# Side-chain edits in a nanobody designed against a nucleoside diphosphate kinase regulator

The target was a nucleoside diphosphate kinase regulator from Planctomycetota, possibly a single domain of the protein: MAAKKIQVTQVDHERLTRLIDSTRNVSTQDQAFLDKLRTELVRARIISSKRVKPDVVTMNSTIKLRDLDNGELHEYQLVYPQDADPENNKLSILAPVGTALLGFSVGDTVEWPVPAGLRHLKIEEIIYQPESAGDYTL

The starting binder was a nanobody (VHH): QVQLQESGGGLVQPGGSLRLSCAASGSKHPFPIMGWYRQPPGKQREWVATITSGGSPEYADSVKGRFAISRDNAKNTVYLQMNDLKPEDTAVYYCNAMSPSINSWGQGTQVTVSS

Folding the sequences together gives this model.
Amino acid sequence: MAAKKIQVTQVDHERLTRLIDSTRNVSTQDQAFLDKLRTELVRARIISSKRVKPDVVTMNSTIKLRDLDNGELHEYQLVYPQDADPENNKLSILAPVGTALLGFSVGDTVEWPVPAGLRHLKIEEIIYQPESAGDYTL
Amino acid sequence: QVQLQESGGGLVQPGGSLRLSCAASGSKHPFPIMGWYRQPPGKQREWVATITSGGSPEYADSVKGRFAISRDNAKNTVYLQMNDLKPEDTAVYYCNAMSPSINSWGQGTQVTVSS
Repeated sequence: MAAKKIQVTQVDHERLTRLIDSTRNVSTQDQAFLDKLRTELVRARIISSKRVKPDVVTMNSTIKLRDLDNGELHEYQLVYPQDADPENNKLSILAPVGTALLGFSVGDTVEWPVPAGLRHLKIEEIIYQPESAGDYTL
Repeated sequence: QVQLQESGGGLVQPGGSLRLSCAASGSKHPFPIMGWYRQPPGKQREWVATITSGGSPEYADSVKGRFAISRDNAKNTVYLQMNDLKPEDTAVYYCNAMSPSINSWGQGTQVTVSS
């Protein structure tokens, strides 16, 4: 069905737009992720950093994702590509699930396509949201 | 960095068996999905089997009933038991590990099935 409109802070929207506009000469797979992100940003609800609710996933937020198919809980930080660190679960906005997390809220479910089908990841908790912590410079 | 190392490939006659192993290093956590793909000569890489960290396996139709995937989360290792091997199973077999943040591949191990 029609996807929920994401909520994006003005700052994140501007930075992500610059990222998309400046990212060229990438693989076909990476281009698909960029196109998906561009589409979501065009239709996004833009809000100020001081007005975003604490249960919304913003850039640099640390979240707990629950895999609803097996009940496992894992912690990830949603980051810009230059800060990606898969060994420490710093998930790039351009990684397979990254574009599906931005702007969604605690309680929402996102899809992770894998070879055997779709897995469903619930946003269980936001451990750290920069805006809620007053970190407007990240 | 996450690194995947396959072992256990080789030459085997039709009807024979091999067991592949793949150890992952450089990750603090068991990968949610580990699996095996293969690239037959002159063809594109194709999915063979995956297994979740909870132990739920899935197989491509071409290998069901002959191959068995398993894993040891404490060792961060995935295995592929290949039985009743056929010439069409000849390929380079690649280990794969997936999470929401990463899709990592090993360098591959050759399996050759010929008389």

The site included a largely hydrophobic patch formed by target Tyr76, Leu91, Trp112 and Val114 in strands, Val97 in a helix, and Pro115 and Ala116 in a loop. It also took in the target's charged Glu72 and Arg119 and the loop bearing Pro86 and Glu87. At the start, the binder's CDR3 covered much of the patch, CDR1 shared target Trp112 with it, CDR2 hydrogen-bonded to target Glu72, and framework residues lay against target Pro115.

All structures and effects on binding described here were computed, not measured. A script made each variant from the incumbent, the best design up to that point. Residues were numbered sequentially along each chain, not by an antibody scheme.

## p.Pro32Gly/p.Glu58Val

Binder Pro32 in CDR1 rested on target Trp112, and binder Glu58 in CDR2 lay against target Ala116. Replacing them with glycine and valine was expected to hurt binding severely, and the starting design remained the incumbent. The variant could not be placed reliably on the target. Glycine may have both removed a packing surface and loosened CDR1, but the valine's share was not separable.

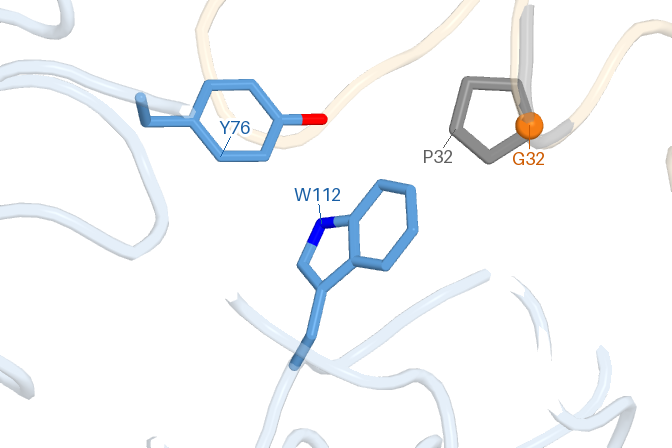
Close-up of p.Pro32Gly overlaid on the earlier pose, with the old side chain in gray, the new residue in orange and target Tyr76 and Trp112 in blue. Throughout, dashed lines are the polar contacts of just the one model drawn; only those that persist from model to model count as bonds in the text.

## p.Gly26Lys/p.Pro30Gln/p.Thr52Ser

In the binder's CDR1, Gly26 grazed target Glu87 and Pro30 had no consistent partner, while Thr52 in CDR2 just reached target Arg119. Together the edits were expected to help, and all were carried forward.

Binder Ser52 hydrogen-bonded to target Glu72, whereas Lys26 and Gln30 made no lasting contact. Elsewhere, binder Ser27 gained a hydrogen bond to target Glu87, and binder Glu58 a salt bridge with target Arg119. Losing the threonine methyl may have let the hydroxyl turn toward the carboxylate, although no edit was tested alone.

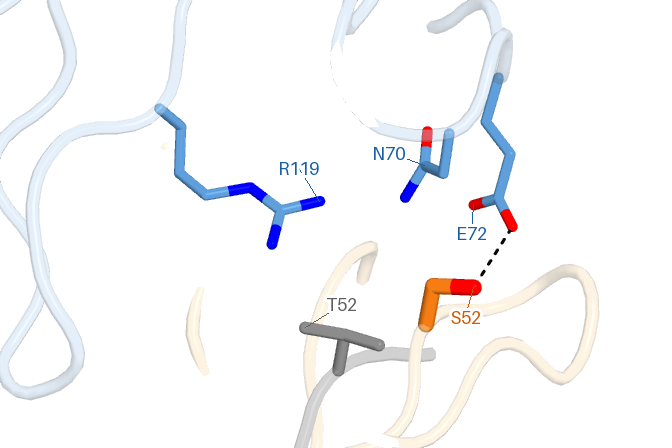
The p.Thr52Ser edit with target Asn70, Glu72 and Arg119.

## p.Ser56Lys/p.Pro100Thr

Binder Ser56 in CDR2 brushed target Asn70, and binder Pro100 in CDR3 sat among target Tyr76, Leu91, Val97 and Trp112. This pair was expected to hurt greatly and was discarded. No dependable binding mode emerged. Threonine probably suited the hydrophobic hollow poorly, since it brings a hydroxyl and lacks the ring that restrains the backbone, but the lysine could also have contributed.

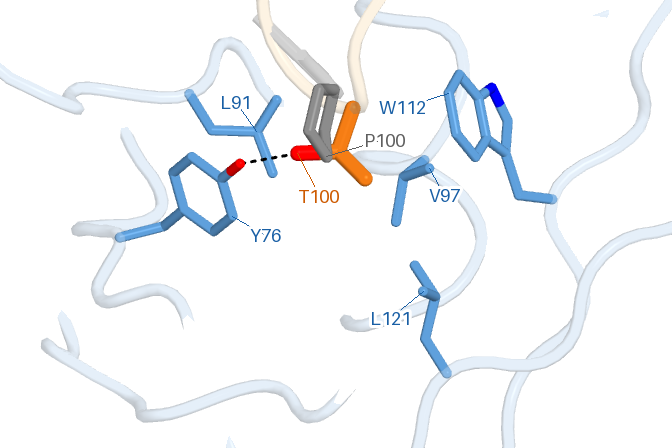
The p.Pro100Thr edit with target Tyr76, Leu91, Val97, Trp112 and Leu121.

## p.Lys28His/p.Ser99Leu

Both old residues made only light contact, binder Lys28 in CDR1 with target Glu87 and binder Ser99 in CDR3 with target Tyr76 and Trp112. The incumbent stood, because the edits were expected to hurt badly. With the variant's placement uncertain, its contacts offered no explanation. One possibility was that leucine was too bulky for the position beside binder Pro100, though an effect of the histidine was not excluded.

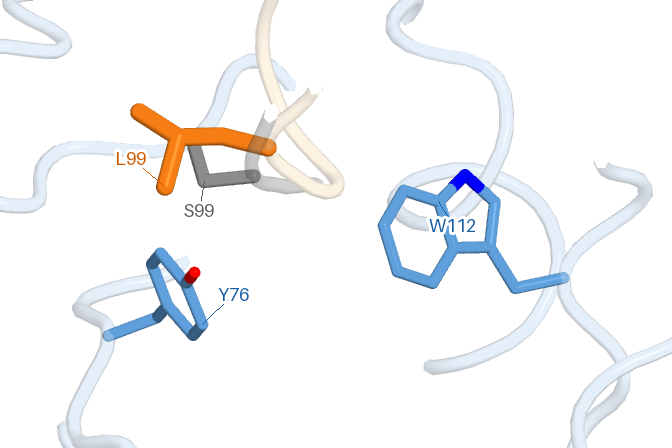
The p.Ser99Leu edit with target Tyr76 and Trp112.

## p.Met98Glu

Binder Met98 in CDR3 lay across target Trp112, Val114 and Pro115. Glutamate in its place was expected to help, and the variant became the incumbent.

Glu98 kept the same packing partners. Binder Tyr37 gained a hydrogen bond to the backbone of target Ala116, and binder Lys28 a backbone hydrogen bond to target Glu87, while the salt bridge from binder Glu58 to target Arg119 disappeared. Glutamate's methylene groups plausibly preserved the packing, and its charged tip may have suited a site containing Arg119, although it formed no salt bridge itself.

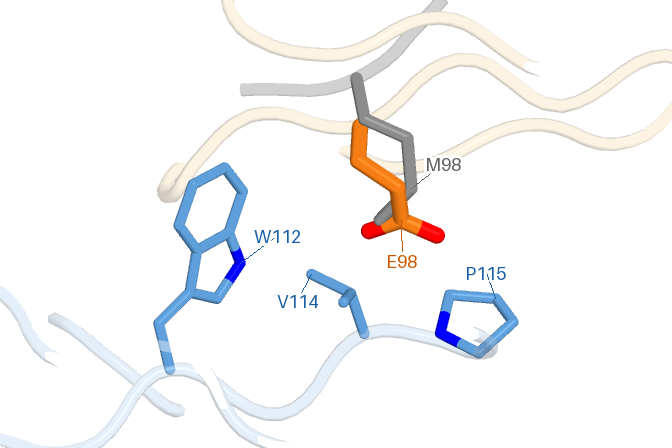
The p.Met98Glu edit with target Trp112, Val114 and Pro115.

## p.Pro100Gly

In the incumbent, binder Pro100 nestled against target Tyr76, Val97 and Trp112. On its own, the change to glycine was expected to hurt severely, so proline stayed. The variant had no well-defined position on the target. This isolated the importance of the proline, whose ring probably both filled the hollow and held CDR3 in shape.

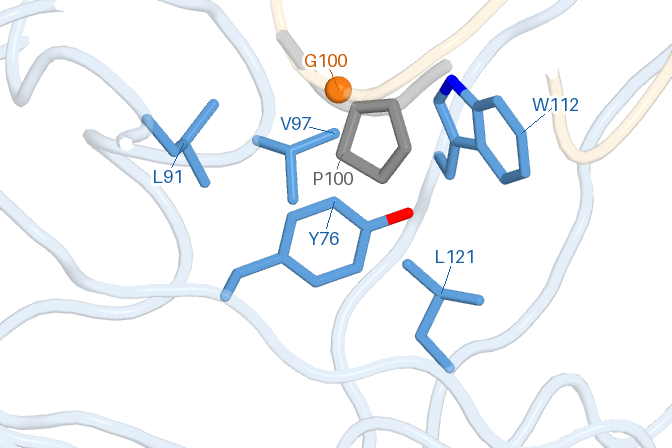
The p.Pro100Gly variant overlaid on the earlier pose, with target Tyr76, Leu91, Val97, Trp112 and Leu121.

## p.Ser52Asn/p.Glu98Ala

Binder Ser52 hydrogen-bonded to target Glu72, and binder Glu98 covered target Trp112, Val114 and Pro115. Changing both was expected to hurt, and neither edit was kept.

Asn52 lay against target Asn70 without the bond to Glu72, and Ala98 only skimmed target Trp112 and Val114. Binder Asn96 gained packing against target Pro115, apparently too little to compensate. The lost hydrogen bond, the shorter side chain at 98, or both could have been responsible.

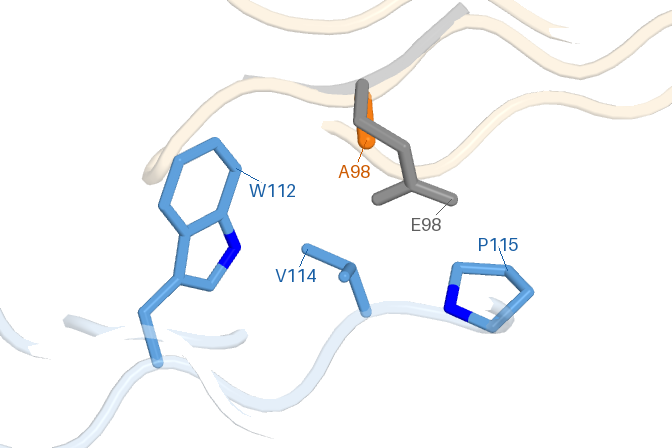
The p.Glu98Ala edit with target Trp112, Val114 and Pro115.

## p.Ser56Asn

Binder Ser56 in CDR2 was now in marginal contact with target Glu72. Asparagine was expected to make little difference, and the incumbent was retained. Asn56 did hydrogen-bond to that glutamate, but such a bond may only repay the cost of displacing water from both partners.

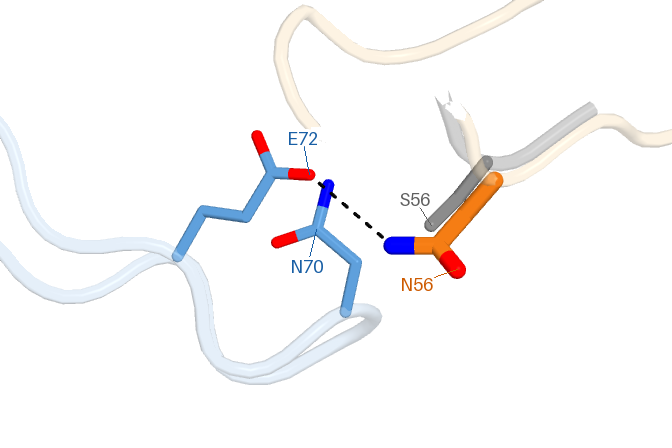
The p.Ser56Asn edit with target Asn70 and Glu72.

## p.Glu58Ser/p.Ile102Thr

Binder Glu58 in CDR2 only grazed target Arg119 by this stage, and binder Ile102 in CDR3 leaned on target Pro86. The two smaller, hydroxyl-bearing residues were expected to help and entered the incumbent.

Ser58 had no stable partner, Thr102 stayed against target Pro86, and binder Pro32 lost its packing with target Trp112. These contacts did not explain the gain, which could not be assigned to either edit.

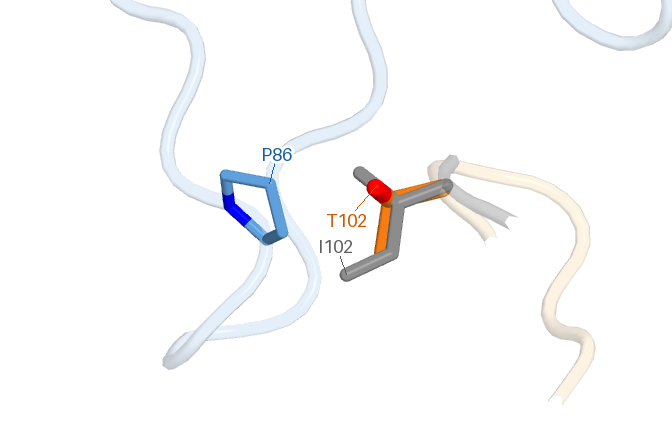
The p.Ile102Thr edit with target Pro86.

## p.Lys26Glu/p.Ser27Arg/p.Ser101Ala

In the binder's CDR1, Lys26 brushed target Glu87 and Ser27 hydrogen-bonded to it, while Ser101 in CDR3 rested on target Leu91. The combination was expected neither to help nor to hurt appreciably, and it was not adopted.

Glu26 still scarcely reached target Glu87. Arg27 lay along that glutamate and hydrogen-bonded to the backbone of target Pro86. Ala101 met target Pro86 and Leu91, and binder His29 settled against target Asn88. This target loop seemed to accept alternative contacts, although opposing effects might have cancelled.

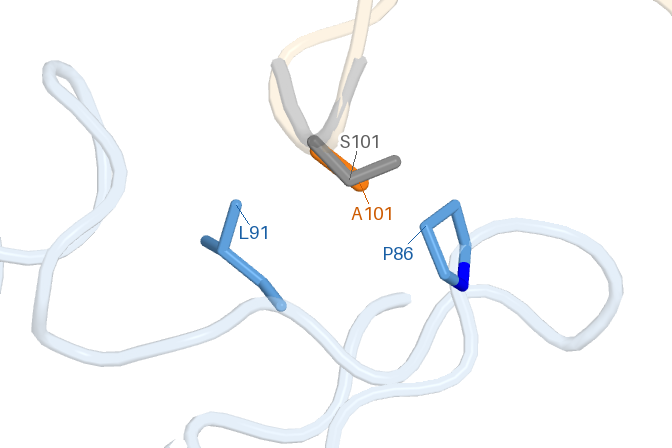
The p.Ser101Ala edit with target Pro86 and Leu91.

## p.Ser27Arg

Here arginine alone replaced binder Ser27, a hydrogen-bond partner of target Glu87. Binding was expected to stay about the same, and serine remained. Arg27 formed a salt bridge with target Glu87 and a hydrogen bond to the backbone of target Pro86, and binder His29 again met target Asn88. The cost of desolvating and ordering a long side chain may have offset these additions.

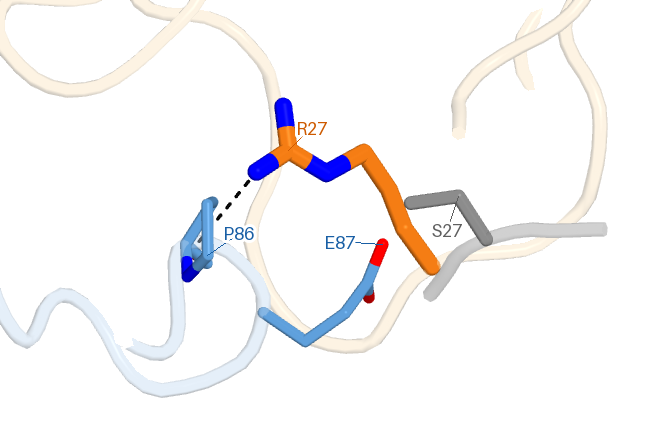
The p.Ser27Arg edit with target Pro86 and Glu87.

## p.Asn96Asp

Binder Asn96, at the base of CDR3, made glancing contact with target Pro115. Aspartate was expected to hurt greatly and was rejected.

Asp96 touched that proline just as lightly, but its surroundings changed. Packing was lost between binder Tyr37 and target Ala116, binder Glu98 and target Val114, and binder Trp105 and target Pro115. In exchange, binder Pro32 returned to target Trp112, and binder Pro100 formed a main-chain hydrogen bond with the backbone of target Val97. Because the two side chains are nearly identical in shape, charge was the likely cause, perhaps through partial burial or repulsion of binder Glu98.

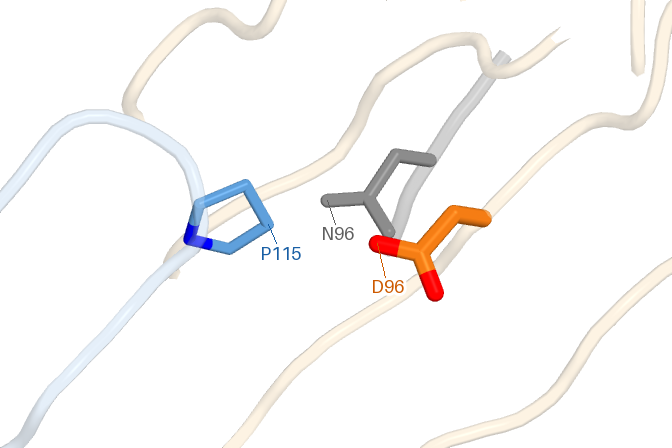
The p.Asn96Asp edit with target Pro115.

## p.Lys28Ile

Binder Lys28 in CDR1 made a backbone hydrogen bond to target Glu87. The switch to isoleucine was expected to help, giving a new incumbent.

Ile28 itself had no persistent contact with the target. New packing appeared between binder Gln30 and target Glu87, binder Pro32 and target Trp112, and binder Pro100 and target Leu91. Binder Ser27 lost its hydrogen bond to target Glu87, and binder Ser101 its packing with target Leu91. The benefit was presumably indirect, with the branched side chain favoring a CDR1 shape that seated the prolines better.

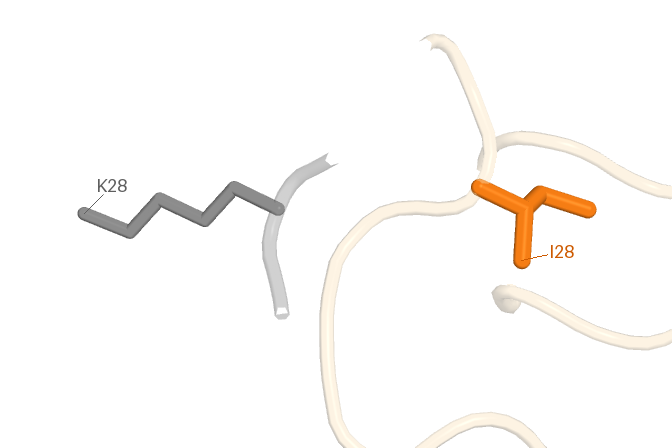
The p.Lys28Ile edit, with the old binder overlaid on the new pose and no target residue near enough to draw.

## p.Ile33Glu/p.Ser99Glu

Binder Ile33 in CDR1 lay against target Trp112 and Arg119, and binder Ser99 in CDR3 skimmed the same tryptophan. Glutamate at both positions was expected to hurt severely, leaving the incumbent unchanged. No trustworthy complex was obtained. Carboxylates beside the tryptophan and near binder Glu98 were probably costly to bury, even with target Arg119 close by, but the individual effects were unresolved.

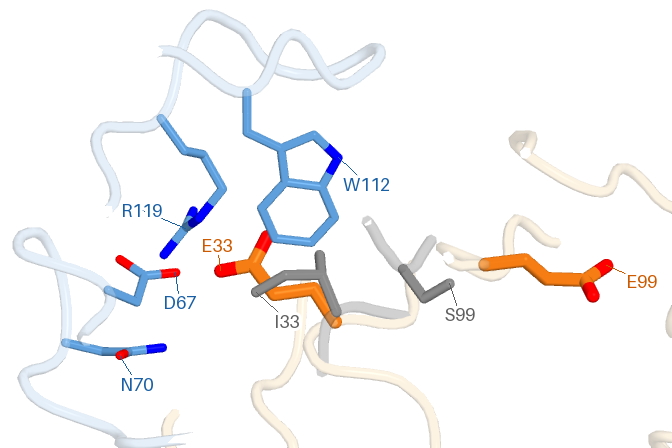
The p.Ile33Glu/p.Ser99Glu variant overlaid on the earlier pose, with target Asp67, Asn70, Trp112 and Arg119.

## p.Pro32Met/p.Ile33Leu/p.Ser52Arg

Binder Pro32 contacted target His74 and Trp112, binder Ile33 contacted target Trp112 and Arg119, and binder Ser52 hydrogen-bonded to target Glu72. These edits were expected to hurt by a wide margin, and none was retained.

Met32 and Leu33 kept the old partners and added target Asp67 and Val114, respectively. Binder Pro100 gained a hydrogen bond between its backbone and that of target Val97. Arg52 lost the bond to target Glu72, formed a salt bridge with target Asp69 and lay against target Asn70, but it also came close to the positive charge of target Arg119. That repulsion, the lost bond or a less rigid CDR1 may have outweighed the added contacts.

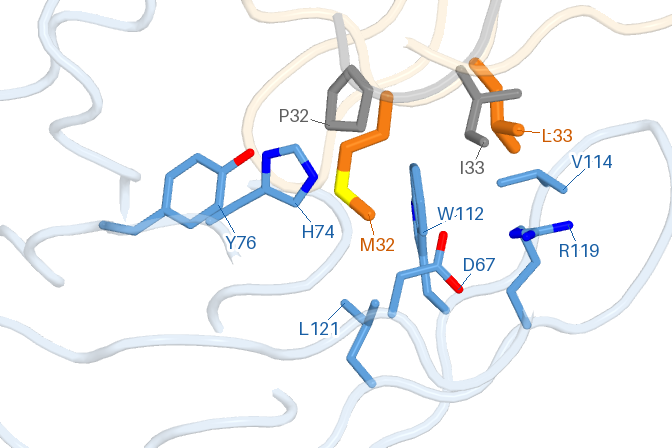
The p.Pro32Met/p.Ile33Leu edits with target residues including Asp67, His74, Trp112, Val114 and Arg119.

## The final design and what the target favored

The best design carried p.Gly26Lys/p.Lys28Ile/p.Pro30Gln/p.Thr52Ser/p.Glu58Ser/p.Met98Glu/p.Ile102Thr. Relative to the start, these edits together were expected to help greatly, and the interface was predicted with confidence.

Its sequence was: QVQLQESGGGLVQPGGSLRLSCAASKSIHQFPIMGWYRQPPGKQREWVATISSGGSPSYADSVKGRFAISRDNAKNTVYLQMNDLKPEDTAVYYCNAESPSTNSWGQGTQVTVSS

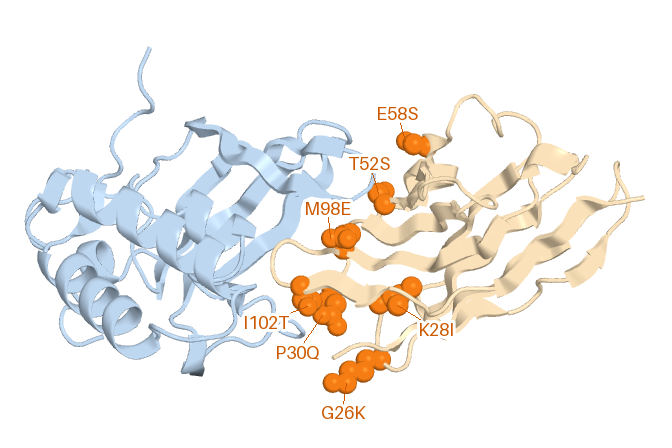
The whole final complex, with the target in pale blue, the binder in pale orange and side chains that differ from the start as orange spheres.

The predictions favored compact nonpolar side chains around target Trp112. The clearest case was binder Pro100, which also met target Tyr76, Leu91 and Val97. Binder Pro32 and Ile33 completed this cluster, though they were only ever changed alongside other residues. Along target Val114 to Ala116, glutamate was preferred to methionine at binder position 98, and framework Tyr37, Trp47 and Trp105 supplied aromatic packing. Target Glu72 was served by small hydrogen-bond donors, namely binder Ser52, Ser53 and the backbone of Gly54. At the target's Pro86 and Glu87 loop, binder Gln30, Ser101 and Thr102 provided packing, and isoleucine was preferred to lysine at binder position 28 despite lacking a steady contact.

The predictions most directly disfavored glycine at binder position 100 and aspartate at 96. Combined edits also cautioned against threonine at 100, replacing Pro32, acid at 33, larger residues at 52 or 99, and alanine at 98. Extra polar bonds from binder positions 27 and 56 brought no clear predicted gain, so the models favored preserving the fit around target Trp112 and Pro115 over simply adding contacts.